# A nanobody against a phosphonate ABC transporter ATP-binding protein

The surface this nanobody covers is a patchwork of helices, strands and loops, with aromatic and aliphatic side chains among charged ones. It belongs to a phosphonate ABC transporter ATP-binding protein from Bacteroidota, possibly a single domain of it. Every structure and binding outcome here is computed, and nothing has been measured.

Target: MTKKTVIDIEKVDIFQGNSLVLKEVDYKLQTGAFNYLIGETGSGKSSFLRSLYADVPILKGKAIVTDYDLINIKDKDIPFLRRSIGIVFQDFQLLFDRNLEENLLFVMKATGWKDKYKMADKVAELLHKTGLKNKGYKMPYQLSGGEQQRLGIARALVNDPLLILADEPTGNLDP

Starting nanobody: EVQLVESGGGLVQAGGSLRLSCVASGITFGDGLMAWYRQPPGNERDWVATILGGMIDYADSVKGRFTVSRDNAKNTLYLQMNSLEPEDTATYYCWDYQANIWGQGTLVTVSS

Computed backbone of the complex, before any changes:
Amino acid sequence: MTKKTVIDIEKVDIFQGNSLVLKEVDYKLQTGAFNYLIGETGSGKSSFLRSLYADVPILKGKAIVTDYDLINIKDKDIPFLRRSIGIVFQDFQLLFDRNLEENLLFVMKATGWKDKYKMADKVAELLHKTGLKNKGYKMPYQLSGGEQQRLGIARALVNDPLLILADEPTGNLDP
Amino acid sequence: EVQLVESGGGLVQAGGSLRLSCVASGITFGDGLMAWYRQPPGNERDWVATILGGMIDYADSVKGRFTVSRDNAKNTLYLQMNSLEPEDTATYYCWDYQANIWGQGTLVTVSS
């Protein structure tokens, strides 16, 4: 696989509301790379991550993420950007009103999957890959903390993303 | 300290529209998991829609008629309800996963 730049940020200012939290950020990441984000302020890291999937707008500089230009991105294109990115949420944020299979189906439906057979095959694949084989019928509260984390990871992998973003995914659990 | 307050309910004719708001105090919504539910008179609370990140899923009964959005600057979750039908009559609640709290609800009545 040829290395490809998936994040290319140059002189970007990151805001939280109207407050500037990071100034003139430069950052580049290629496929297959693993990087730690370490911030001097501590408060700007989540805002930076949210900017990468267009939850916080980027208004100036250069910001290319998974081939999308975040400076010029239109609302209609944001769902496609987000399909290329998998997110592991702090505290997992599982849908406790439905079983494991339905937690994965949520992402598929929300990101435009239509083919029920392909969806079912993907669910089985993801549960197997994350050590949750044959547990699709279970509710999240029936899982251990580690199993809940793995479901969160499985959910992040649904669209075979080019980029995985994590906001403190191990803060409550052992590795 | 943490509260969710729904508003925007009221009486509307069938075919009409309403926009519900859910405003938080004591927390910031961010991109976390939130949902809308409704409780028809004399019935159990039914799921309406769920939002996580930028991903939204709707109950079949409201798809194409209801739209969820979130305005982080105003710390507000919205439910835009179009083409309302009498069976949409219910008290509507928002729910936040992180705080595990419900609002007090806002009544929507759709007359035929």

Numbering is sequential along each chain and follows no antibody scheme. Each candidate changes the baseline, the leading design at that point, which is initially the starting nanobody.

## CDR3, CDR1 and the edge of CDR2

Problem. What does Y97V do in the binder's CDR3?

Solution. It is predicted to weaken binding. Y97 hydrogen-bonds to the backbone of target D91 and rests against Q93 and F96. Valine keeps no consistent contact, probably because it is too short to reach this loop.

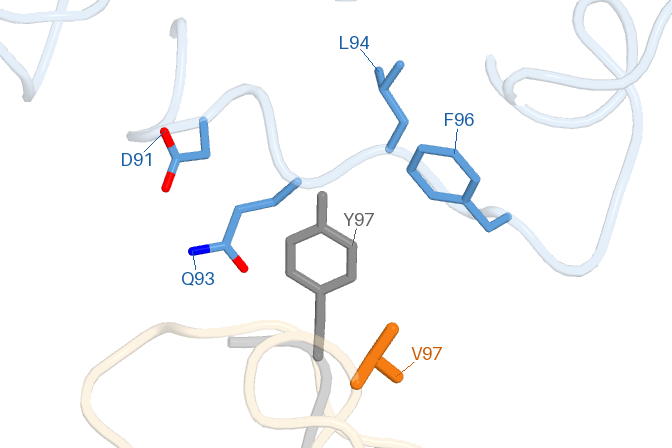
Y97V near target D91, Q93, L94 and F96, with the old side chain gray, the new one orange and target residues blue. The close-ups each come from a single predicted structure, whose polar contacts are dashed; only those that persist from model to model count as bonds in the text.

Problem. How does Y97S fare together with G30I in CDR1?

Solution. The pair underperforms in silico, and the binder can no longer be placed reliably. Serine gives up the ring that meets target Q93 and F96, while isoleucine adds bulk where G30 only grazes target R50. Either could be responsible.

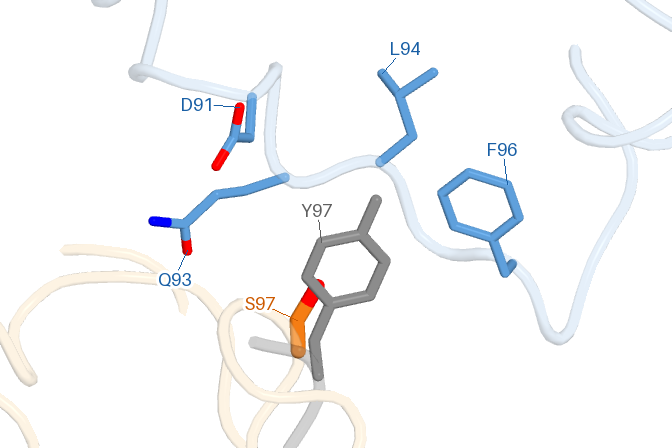
Y97S near target D91, Q93, L94 and F96.

Problem. What follows from D31T in CDR1 with T50F in CDR2?

Solution. Predicted binding is about unchanged, but the binder docks differently. In the baseline, D31 hydrogen-bonds to target Y53 and T50 lies against L95 and F106. Now T31 skims target F34, N35 and Y36, and F50 meets R150 and I153. This says little about either change at the original site, and the baseline stays.

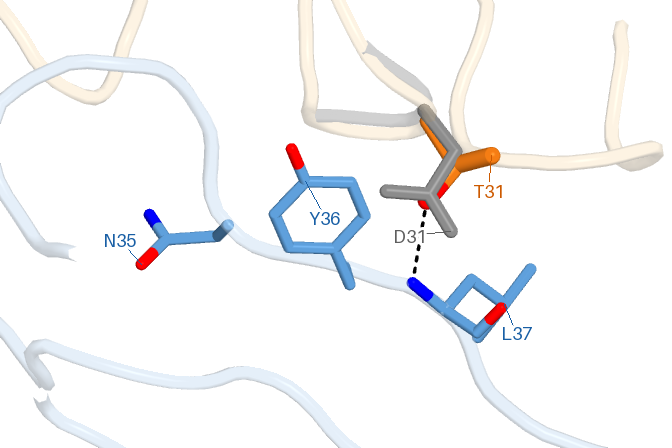
D31T near target N35, Y36 and L37, with the old binder laid onto the new pose.

Problem. What happens when CDR1 takes both D31I and G32Y?

Solution. The candidate is far less likely to bind, by the model, and has no dependable pose. Isoleucine removes aspartate's like-charge pairing with target D55, but also its hydrogen bond to Y53. Tyrosine may crowd the spot where G32 brushes target Q93, though the two effects cannot be separated.

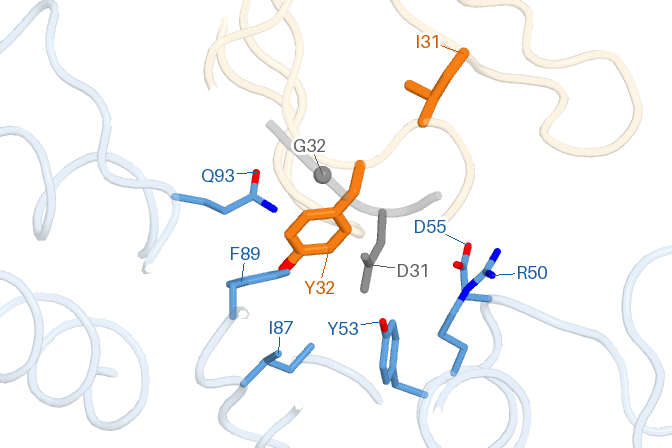
D31I and G32Y laid onto the earlier pose, near target R50, Y53, D55, I87, F89 and Q93.

## CDR2 and the end of CDR1

Problem. How does M55I, which swaps one hydrophobic CDR2 residue for another, affect the design?

Solution. The modelled interface deteriorates sharply, leaving the pose uncertain. Binder M55 lies along a target helix, against F106, V107 and A110. Shorter, branched isoleucine presumably cannot follow that surface as flexible methionine does.

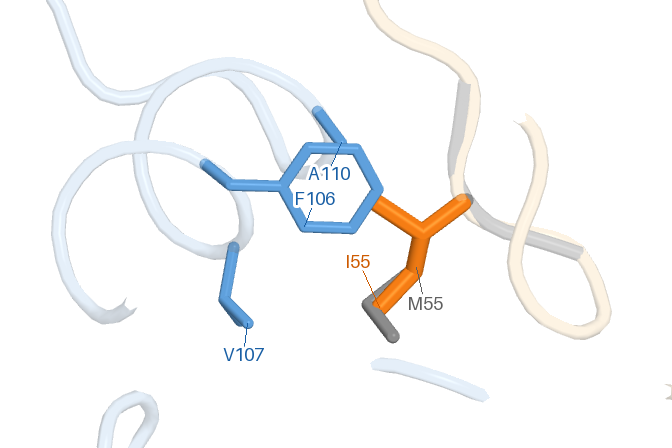
M55I laid onto the earlier pose, near target F106, V107 and A110.

Problem. What is the effect of D57I, further along CDR2?

Solution. It is predicted to bind far worse, with no trustworthy placement. D57 forms a salt bridge with target R98 and also contacts F106. Isoleucine might suit the aromatic ring but cannot pair with the arginine, which suggests that the charge matters.

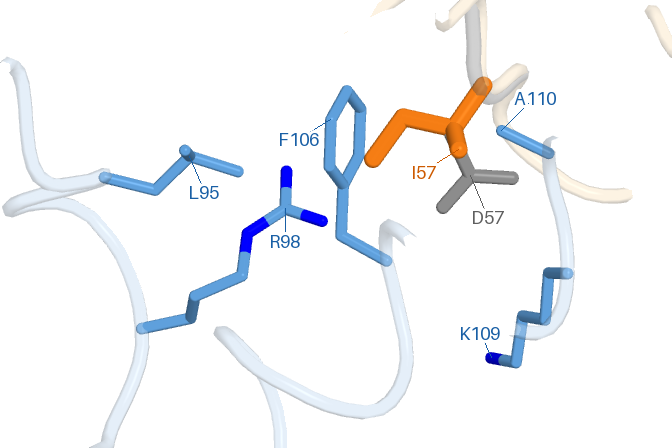
D57I laid onto the earlier pose, near target L95, R98, F106, K109 and A110.

Problem. What comes of adding a methyl group to CDR2 with G53A?

Solution. The candidate outperforms the baseline in silico. G53 only brushes target F89, whereas alanine lightly touches R82 and I87 as well. The methyl may fill a small gap or steady the loop, since such faint contacts explain little alone. G53A joins the baseline.

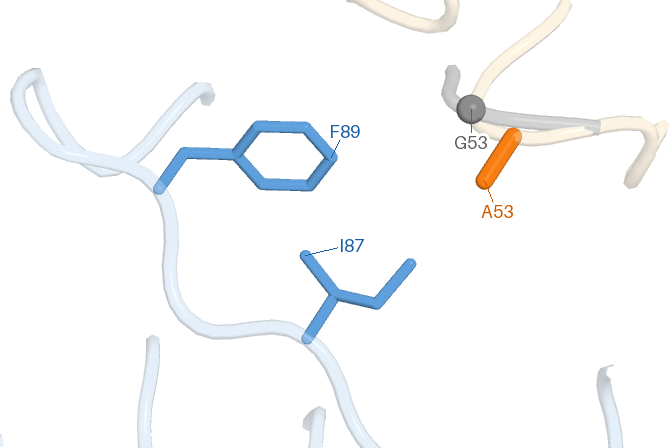
G53A near target I87 and F89.

Problem. How does the design respond to L33F at the end of CDR1?

Solution. Binding is predicted to weaken. Phenylalanine keeps leucine's backbone hydrogen bond to target Q93 and its contacts with Q93 and L95, and adds L94. However, binder Y97 loses its hydrogen bond to the backbone of target D91. The larger ring may gain its contact by disturbing a neighbour.

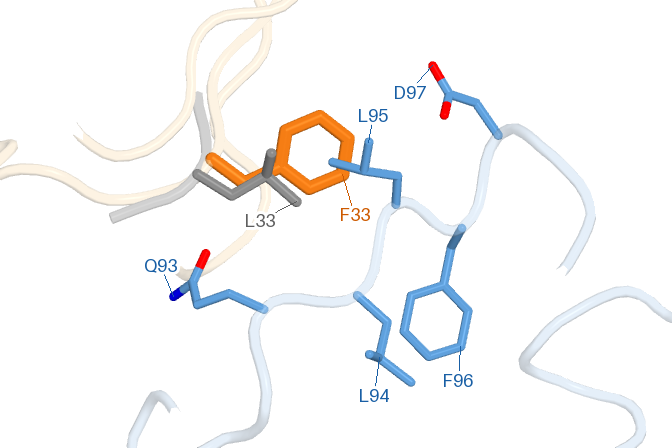
L33F near target Q93, L94, L95, F96 and D97.

Problem. What does an aromatic ring do in CDR2, with M55Y?

Solution. The candidate underperforms by a wide margin in silico, and its pose is unresolved. In this baseline, binder M55 contacts target F106, V107, A110 and T111. With both isoleucine and tyrosine faring badly, the patch seems to need methionine's slender, adaptable shape.

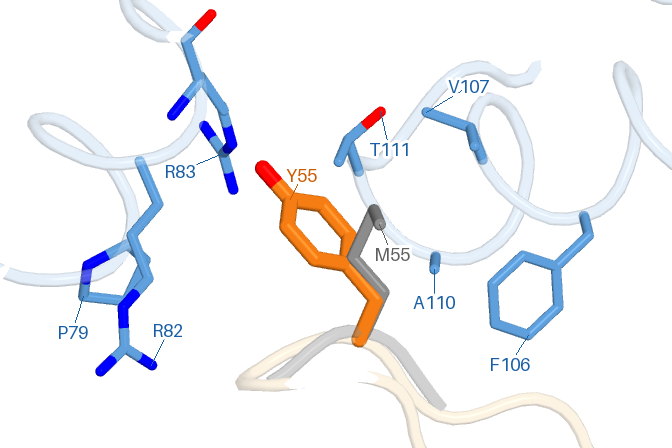
M55Y laid onto the earlier pose, near target P79, R82, R83, F106, V107, A110 and T111.

## CDR1 and its partner loops

Problem. What does D31L do on its own in CDR1?

Solution. The modelled interface improves. D31 hydrogen-bonds to target Y53 and contacts Y53 and F89, but sits near the like charge of target D55. Leucine gives up the hydrogen bond and nestles against R50, Y53, D55 and F89.

CDR2 gains too: binder L52 reaches target R155, and A53 settles against target Y53 with a backbone hydrogen bond. Removing repulsion while covering aromatic surface plausibly lets both loops seat more closely. D31L is carried forward alongside G53A.

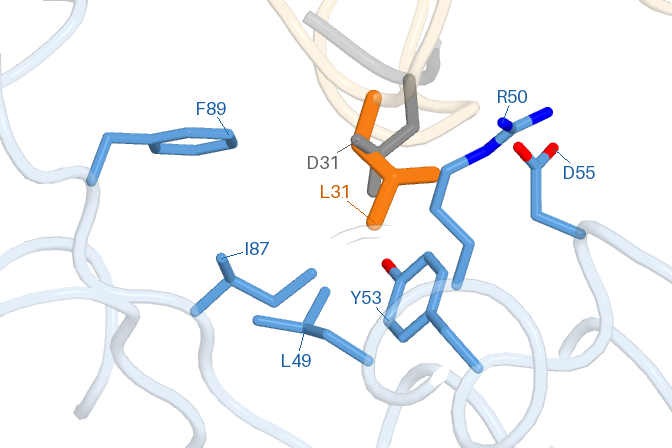
D31L near target L49, R50, Y53, D55, I87 and F89.

Problem. How do F29M in CDR1 and Y97W in CDR3 perform together?

Solution. They are predicted to bind worse than the baseline. F29 grazes target R50, while methionine makes no lasting contact. Tryptophan lies against target D91 and Q93 but lacks tyrosine's hydrogen bond and its contact with F96. The bigger ring may fit poorly, though neither change is isolated.

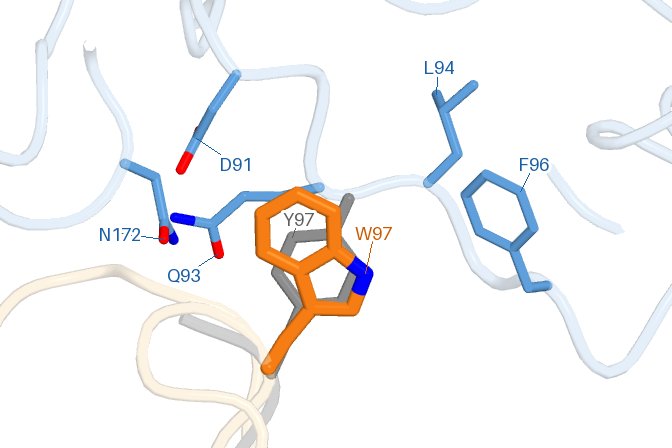
Y97W near target D91, Q93, L94, F96 and N172.

Problem. What results from G32F in CDR1 with M55Q in CDR2?

Solution. By the model, binding becomes much less likely, and no pose is convincing. Phenylalanine adds a ring where G32 just touches target F89 and Q93. Glutamine resembles methionine in length but brings a polar amide to the largely nonpolar patch around target F106. Crowding, polarity or both could be at fault.

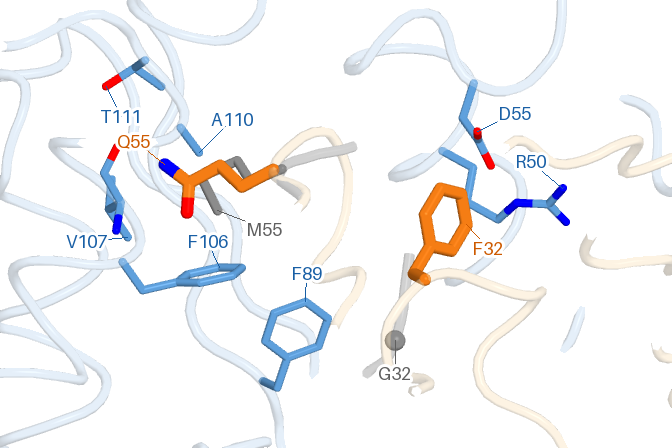
M55Q and G32F laid onto the earlier pose, near target R50, D55, F89, F106, V107, A110 and T111.

Problem. What happens with L31N, which puts a polar side chain of similar size into CDR1?

Solution. It is predicted to weaken binding greatly. Asparagine keeps leucine's contacts with target R50, Y53 and F89, loses D55 and gains a hydrogen bond to D167. These contacts hardly account for so large a drop. Burying an amide beside aromatic rings may cost more than the new bond returns.

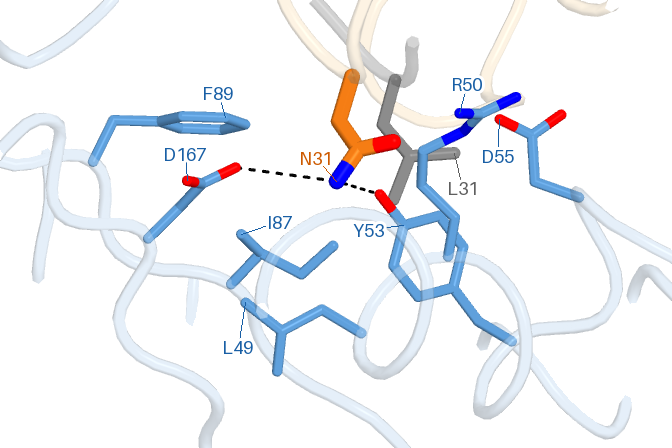
L31N near target L49, R50, Y53, D55, I87, F89 and D167.

Problem. How does G32L in CDR1 fare when paired with Y97V in CDR3?

Solution. The combination underperforms in silico. L32 presses against target R50, F89 and Q93, well beyond glycine's light touch. In CDR2, T50 gains a hydrogen bond to target R98, A53 meets F89, and the G54 backbone bonds to target D55.

However, binder L31 loses target R50, Y53 and D55, and V97 trades tyrosine's contacts for a faint one with L94. L32 may displace its neighbour, but Y97V is already unfavourable alone, so the blame is uncertain.

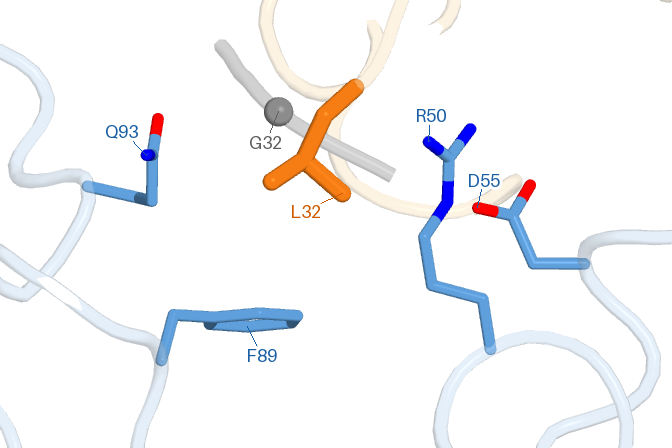
G32L near target R50, D55, F89 and Q93.

Problem. What is the effect of L31T in CDR1?

Solution. The modelled interface deteriorates badly. Threonine only skims target D55, F89 and D167, giving up leucine's contacts with R50 and Y53. It is probably too short and polar to fill this site. The earlier level result with T31 involves another baseline, a second change and a different pose.

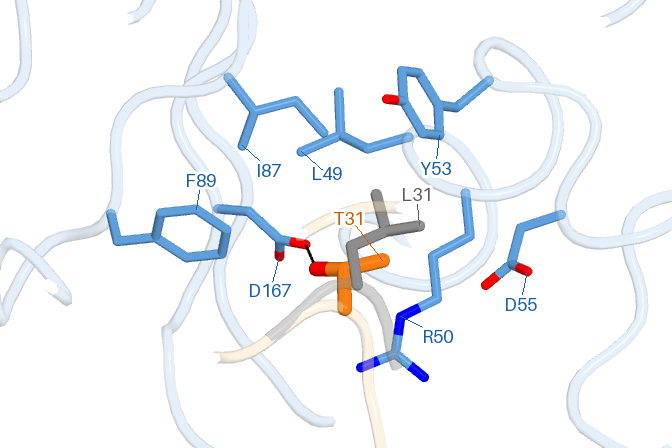
L31T near target L49, R50, Y53, D55, I87, F89 and D167.

Problem. What do F29L in CDR1 and Y97K in CDR3 do together?

Solution. The pair is predicted to strengthen binding. Where F29 only grazes target R50, L29 forms a backbone hydrogen bond to it. K97 loses tyrosine's hydrogen bond to target D91 but still lies against Q93 and F96, presumably using its long aliphatic stem. Neither change can be credited alone, and both enter the baseline.

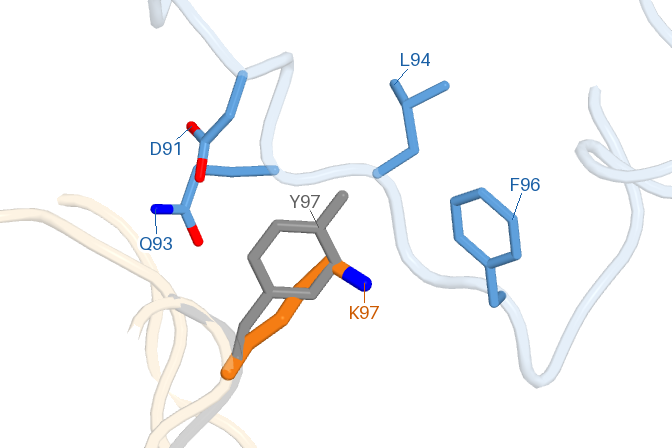
Y97K near target D91, Q93, L94 and F96.

## The whole interface

The best design overall carries F29L, D31L, G53A and Y97K. It is predicted to bind far better than the starting nanobody, with a confidently modelled interface.

Final nanobody: EVQLVESGGGLVQAGGSLRLSCVASGITLGLGLMAWYRQPPGNERDWVATILAGMIDYADSVKGRFTVSRDNAKNTLYLQMNSLEPEDTATYYCWDKQANIWGQGTLVTVSS

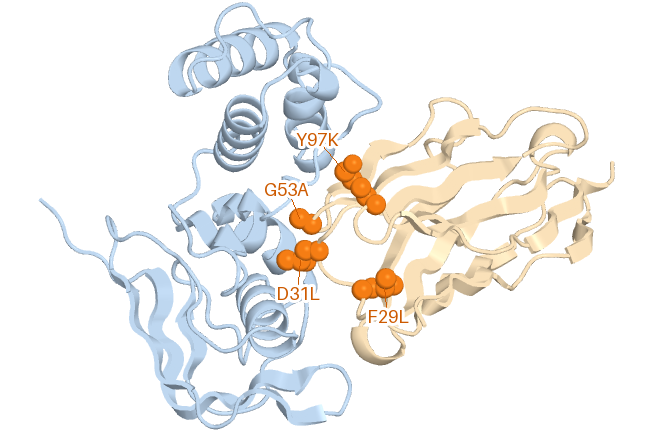
The final complex, with the target pale blue, the binder pale orange and side chains that differ from the start as orange spheres.

In CDR1, the predictions favor leucine at binder position 31, covering target R50, Y53, D55 and F89. Leucine also beats phenylalanine at 33, beside target Q93 and L95. In CDR2, they favor a small alanine at 53, methionine at 55 against the F106 helix, and aspartate at 57 to pair with target R98.

Binder position 97 appears to need a side chain that reaches both target Q93 and F96, as tyrosine and lysine do. Lysine's advantage is seen only together with L29, whose backbone bonds to target R50.

Other contacts support the final model but are never varied. Binder L52 meets target F89, F106 and R155, and T28 hydrogen-bonds to Q16. In the framework, R70 forms a salt bridge with target D55, and N72 hydrogen-bonds to R50 and the D55 backbone.

The predictions disfavor acidic or small polar residues at binder position 31, branched or aromatic replacements at 55, loss of the charge at 57, and short side chains at 97. Glycine is the safer choice at 32, although bulkier residues there are only tested alongside other changes.